The target is ribosome-binding factor A from a Chloroflexota bacterium.

Target sequence: MAHRKERADSFIQQELTIILRDKVRDPRVAALTITEVSLTQDRRLARVYVASFADQDTIKEGLAALESAKGVLRRELARVLHWPWTPELIFRLDRSWQQGERIDQLLDEVRREREAQEETVDRDSAADSDGNPAP

Starting minibinder: SNVYVDTAIALLRNDIGVMKLSDTERAVLERVAKFFEENPDDPKLVLKEAAEMYVAHESKLSKKVKELFYQVIYLLIKAQ

Backbone model:
Amino acid sequence: MAHRKERADSFIQQELTIILRDKVRDPRVAALTITEVSLTQDRRLARVYVASFADQDTIKEGLAALESAKGVLRRELARVLHWPWTPELIFRLDRSWQQGERIDQLLDEVRREREAQEETVDRDSAADSDGNPAP
Amino acid sequence: SNVYVDTAIALLRNDIGVMKLSDTERAVLERVAKFFEENPDDPKLVLKEAAEMYVAHESKLSKKVKELFYQVIYLLIKAQ
């Protein structure tokens, strides 16, 4: 199945995500996540939105690296699309730069719940020495 | 289905296939990927599972696997 009419944007998003991971050997690109692809109606242009949990300087370096890798990305995309032509790629920053703090907050909440649960279990299962033959 | 969940699944399956993973790392990522594949229309549920699996195993995860988790979680936050 080369592509689907109504989900071409989603297909390109998924395939470019893999291509970026597998075929672009630049660690500056590894920090970027493709969050949306918007293909023009004539399929000549794909706007590729990227975001990162990294700082602004790292994001800017990643965007520059994406521009340098555009030829590789288009070549690899052509291999999976099987279209008469491959759209041009335009990279844009998704303005959701606050996502890194959101991830850290989520993980901290899970850590606190887990630590509290572990302390409750340890306290409840703690008994006199007869129940604890080894540490 | 949700494009962010589908993209996260694709990312997980790709990296499981190509990364050098310890037995623990492989088991963790496989379970996360399977859970996402079983719940592709529930981004809140799969976000919770990914976060819980990360925290439960984070001391045993390499830097590259931790980065994969962050990228997956980022996609799932976008799905909210």

Every structure here, and every gain, loss or lack of change, is computed rather than measured.

We begin with Q71->H, in the binder's fourth helix, where the glutamine hydrogen-bonds to target R21 and the backbone of target A30 and L32. The predicted effect is positive, and this mutant becomes the parent sequence. Histidine keeps the A30 bond, adds one to target T33 and rests against target A31 and F53. Its ring probably offers a better packing surface.

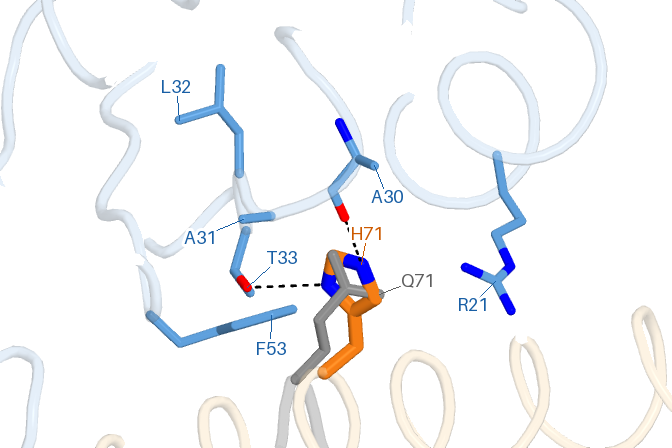
Q71->H near target R21, A30, T33 and F53, with the old side chain gray, the new one orange and target residues blue. Here and below, any dashes link polar atoms that lie close in one sampled model; the description keeps to bonds found in a majority of the models.

In the first helix, A10->E replaces an alanine that just grazes target I18. Here the predicted effect is negative, so alanine stays. Glutamate packs against I18, but binder N14 loses that contact and binder L75 leaves target T33. A charge beside a hydrophobic side chain may be costly in this pose.

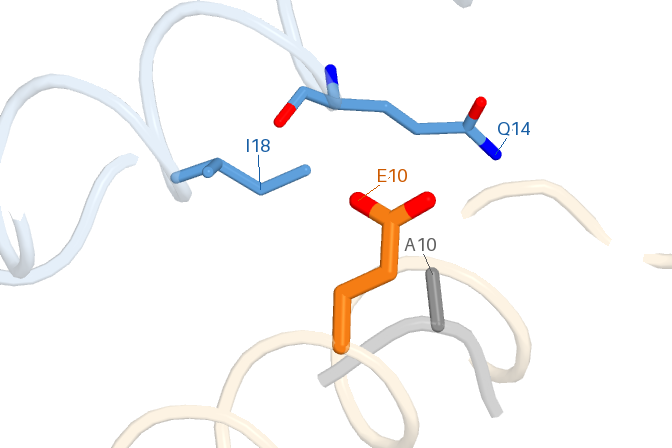
A10->E beside target Q14 and I18.

Now take H71->L, which removes the histidine touching target A30, A31, T33 and F53. The predicted effect is positive, and we carry leucine forward. It lies against target T33 and W97, and the pose shifts: binder Y4 bonds to target E36, while binder L11 leaves target T17 and R21. The gain may reflect this repositioning as much as hydrophobic contact with tryptophan.

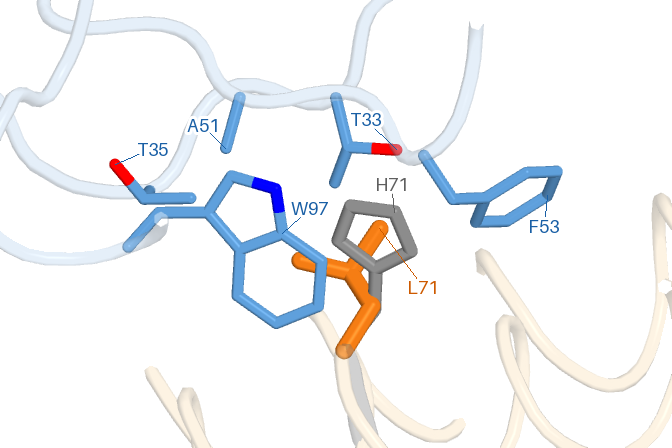
H71->L near target T33 and W97, with the old binder laid onto the new pose.

What about that first-helix tyrosine? Y4->S shortens a side chain that both touches and hydrogen-bonds to target E36. The replacement has a negative predicted effect and is dropped. Serine makes no lasting target contact, presumably because its hydroxyl cannot reach as far.

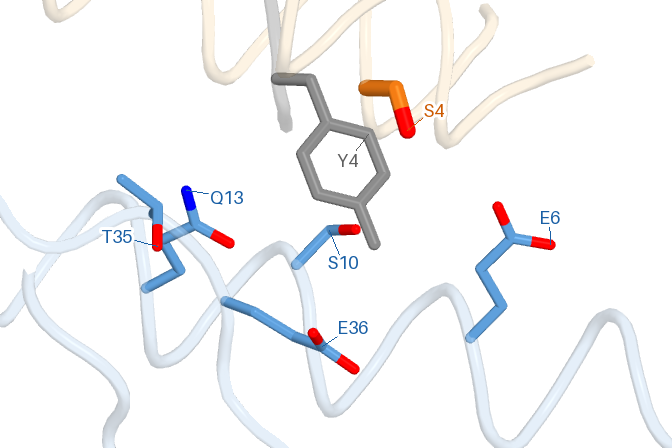
Y4->S with target T35 and E36.

K78->D reverses a charge near the end of the fourth helix, where lysine forms a salt bridge with target E36. The predicted effect is strongly negative, and lysine stays. Aspartate does pair with target R102, but placing an acid near target E36 and D94 likely costs more than that returns.

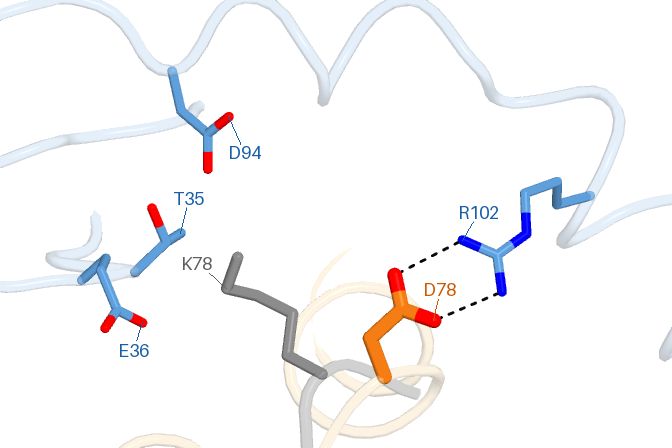
K78->D among target T35, E36, D94 and R102.

The mutant V3->A/E58->S alters the first and third helices together. The valine touches target S10, Q13 and Q14, and the glutamate pairs with target R111. Their joint predicted effect is negative, so neither replacement is kept. Alanine no longer reaches Q13, and serine has no stable partner. Lost packing, the lost salt bridge or both could be responsible.

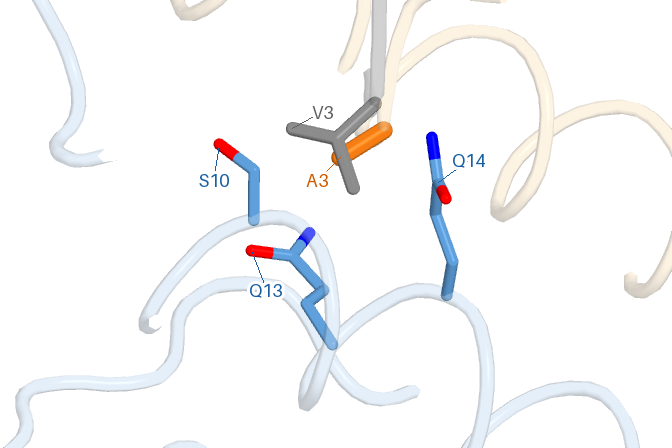
V3->A beside target S10, Q13 and Q14.

With I73->Y, we put an aromatic ring where a fourth-helix isoleucine meets target I103. We get a large negative predicted effect and retain isoleucine. Tyrosine touches target I103 and L107, while binder E52 comes close to the like-charged target E113. The bulky ring may disturb how the helices sit together.

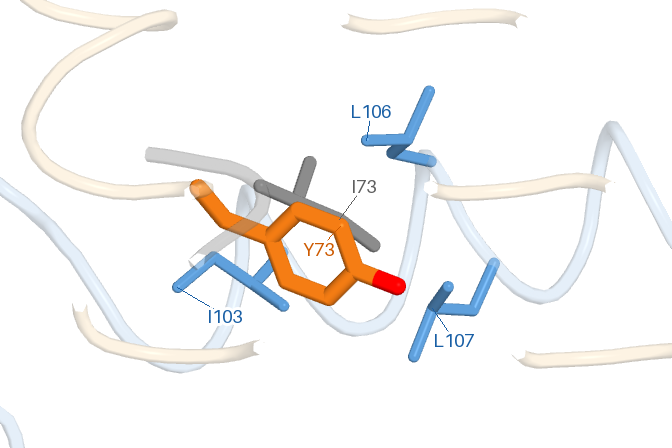
I73->Y against target I103, L106 and L107.

D15->N removes a charge from the first helix, at an aspartate with no steady target contact in the parent sequence. This time the prediction is positive, and asparagine is adopted. It packs against target F53 in a shifted pose, where binder K64 bonds to the F53 backbone and binder E67 meets target W97. A neutral side chain is probably easier to settle beside that aromatic ring.

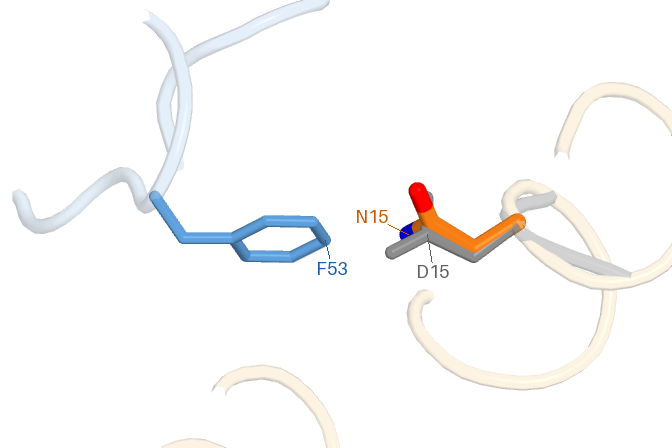
D15->N near target F53, with the old binder laid onto the new pose.

Back in the fourth helix, K78->M replaces the lysine that now touches target T35 and pairs with target E36. The predicted effect is neutral, leaving the parent sequence as it is. Methionine only brushes those residues. The salt bridge thus seems dispensable, which suggests that aspartate suffers from its negative charge or its shortness.

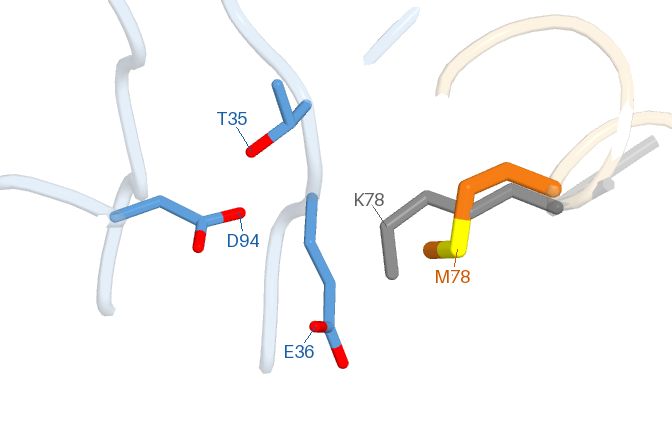
K78->M near target T35, E36 and D94.

L71->R puts a charge where leucine lies against target A51 and W97. The predicted effect comes out negative, and arginine is set aside. It bonds to target T35, touches target F53 and forms a salt bridge with target D94, but binder Y74 loses its bond to D94 and binder K64 its bond to F53. Arginine may be making its contacts at its neighbours' expense.

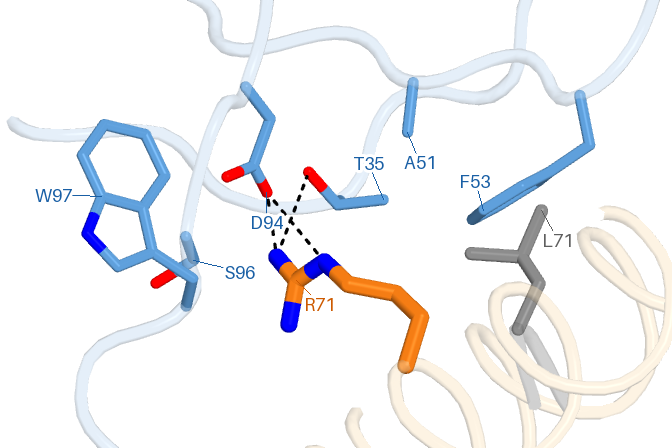
L71->R among target T35, F53, D94 and W97.

I73->V trims the isoleucine resting on target I103. The prediction is essentially unchanged, so we keep isoleucine. Valine still reaches I103. Taken with the tyrosine mutant, this suggests a site suited to compact, branched hydrophobic side chains.

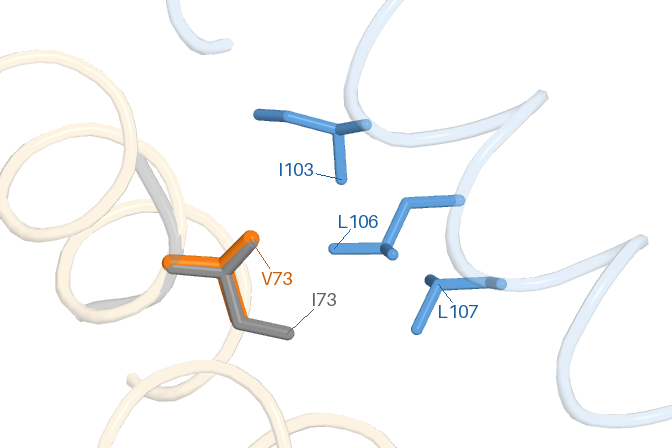
I73->V against target I103, L106 and L107.

In the binder's third helix, A51->V enlarges an alanine that touches target L106. This mutant is neutral in the prediction and is not retained. Valine extends the contact to target L107 and V110, so there appears to be room, but the extra packing brings no evident benefit.

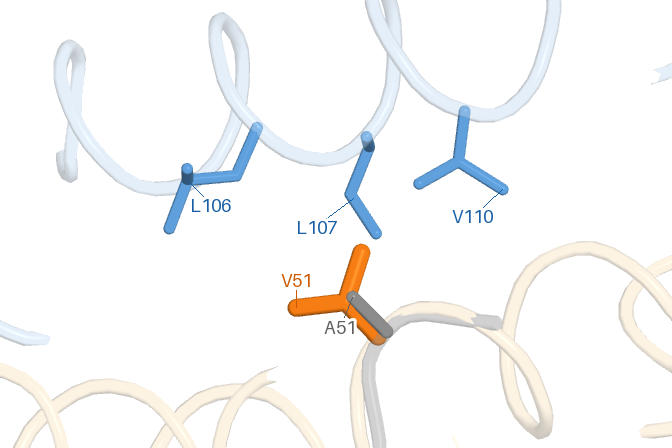
Binder A51->V beside target L106, L107 and V110.

N15->S shortens the asparagine lying against target F53. No appreciable effect is predicted, and asparagine remains. Serine hardly reaches the ring, which hints that the earlier gain here owes more to removing aspartate's charge than to asparagine's own packing.

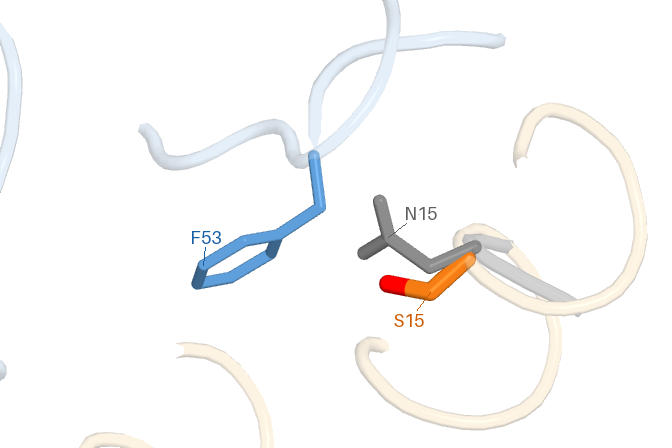
N15->S near target F53, with the old binder laid onto the new pose.

L47->I changes the branching of a third-helix leucine in contact with target L106. The predicted effect is neutral, and leucine stays. Isoleucine preserves the contact. Elsewhere, target E113 pairs with binder K48 but also lies near binder E52, so attraction and repulsion may offset each other.

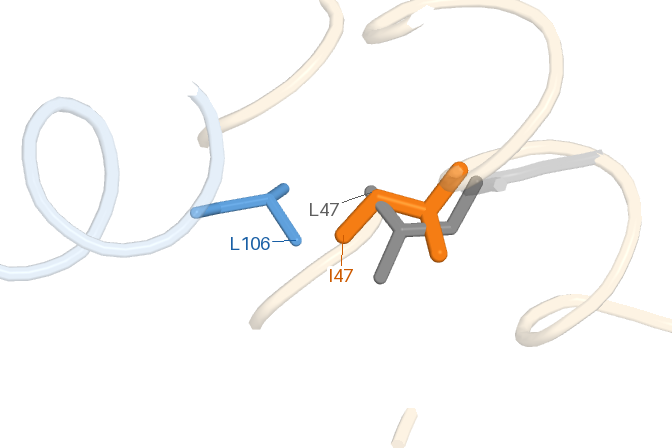
L47->I beside target L106.

Further along that helix, A56->K lengthens an alanine that only skims target R114. The prediction hardly moves, and the parent sequence stands. Lysine lies against R114, but both are positively charged, which may cancel any benefit from the contact.

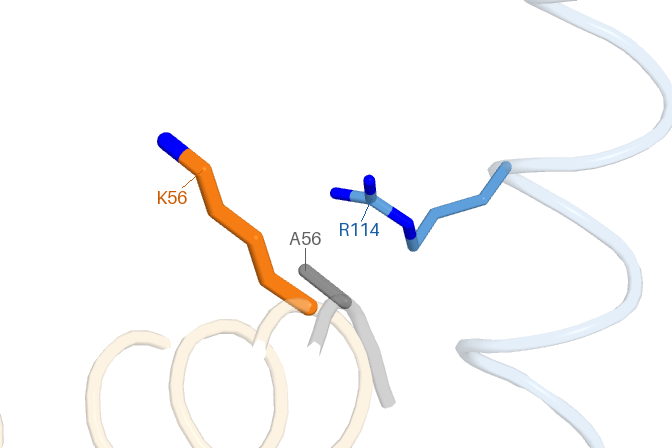
A56->K beside target R114.

A10->E/L71->H combines two residues we have seen before. In the parent sequence, A10 has no steady partner, and L71 touches target A51 and W97. Together they have a positive predicted effect, and both are carried forward. Glutamate forms a salt bridge with target R21 and touches target T33, while histidine bonds to target D94 and packs against target F53 and W97. Binder T7 also gains a bond to target Q13. Each of these residues loses an earlier comparison, so the changed pose plausibly gives them better partners, though we cannot credit either replacement alone.

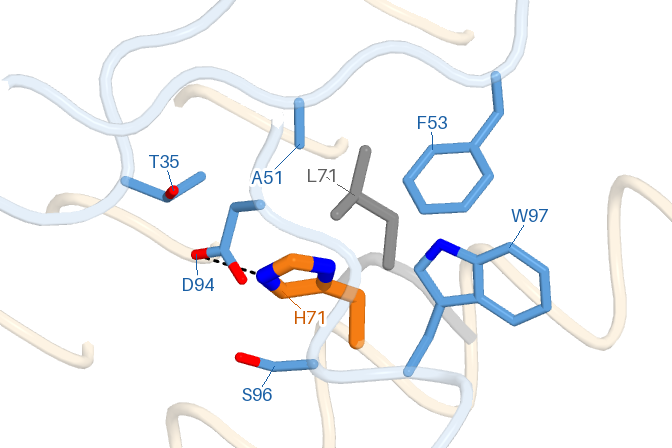
L71->H among target F53, D94 and W97.

L47->E places an acid where the third-helix leucine meets target L106. The predicted effect is neutral, so leucine is kept. Glutamate still touches L106, perhaps through the nonpolar stem of its side chain. Notice that binder E10 loses its salt bridge to target R21 without an evident overall cost.

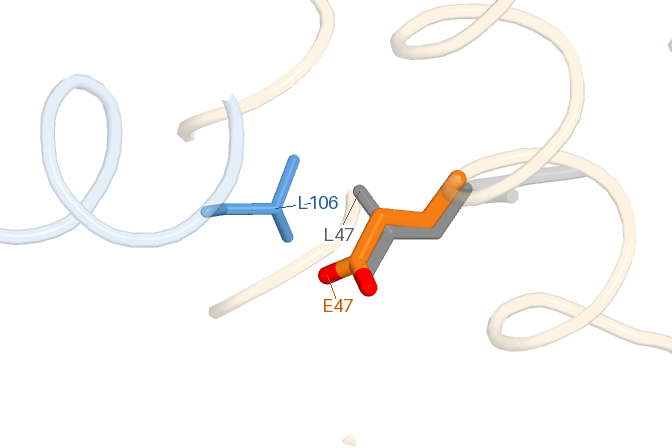
L47->E beside target L106.

L11->F enlarges a first-helix leucine nestled against target T33, A51 and F53. The predicted effect is strongly negative, and the replacement is discarded. Phenylalanine touches the same residues, but binder K64 and H71 lose contact with F53, and binder Y70 with target W97. The larger ring probably pushes the fourth helix away from this aromatic patch.

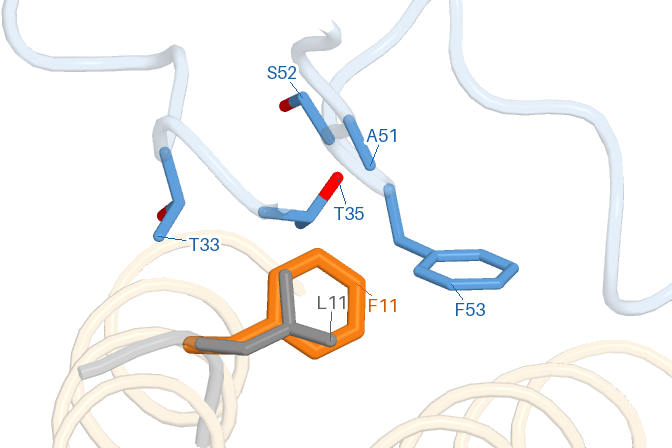
L11->F against target T33, A51 and F53.

The best design is therefore A10->E/D15->N/Q71->H relative to the start, with a large positive predicted effect overall and a confidently modelled interface.

Final sequence: SNVYVDTAIELLRNNIGVMKLSDTERAVLERVAKFFEENPDDPKLVLKEAAEMYVAHESKLSKKVKELFYHVIYLLIKAQ

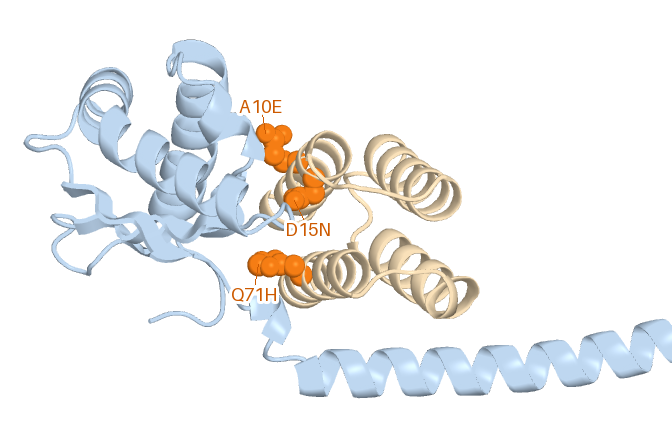
The final complex, with the target pale blue, the binder pale orange and side chains that differ from the start as orange spheres.

So what does this target want? The predictions favor a binder that gathers its first and fourth helices around target F53 and W97. That means leucine at binder position 11, an uncharged residue such as asparagine or serine at 15, and, in the final pose, histidine at 71 bonding to target D94, accompanied by glutamate at 10. They also favor keeping tyrosine at binder position 4, and V3 and E58, which are tested only together.

Along the target helix bearing I103, L106 and L107, the models favor compact hydrophobic packing, with isoleucine or valine at binder position 73. Binder Y54, V55 and Y70 also cover this surface, though no mutant tests them. Binder positions 47, 51 and 56 tolerate the replacements tried, and 78 accepts a long side chain, either lysine or methionine.

Above all, the predictions disfavor aromatic bulk at binder positions 11 and 73 and aspartate at 78, and less strongly arginine at 71. A new contact appears to help only when the surrounding interface can accommodate it.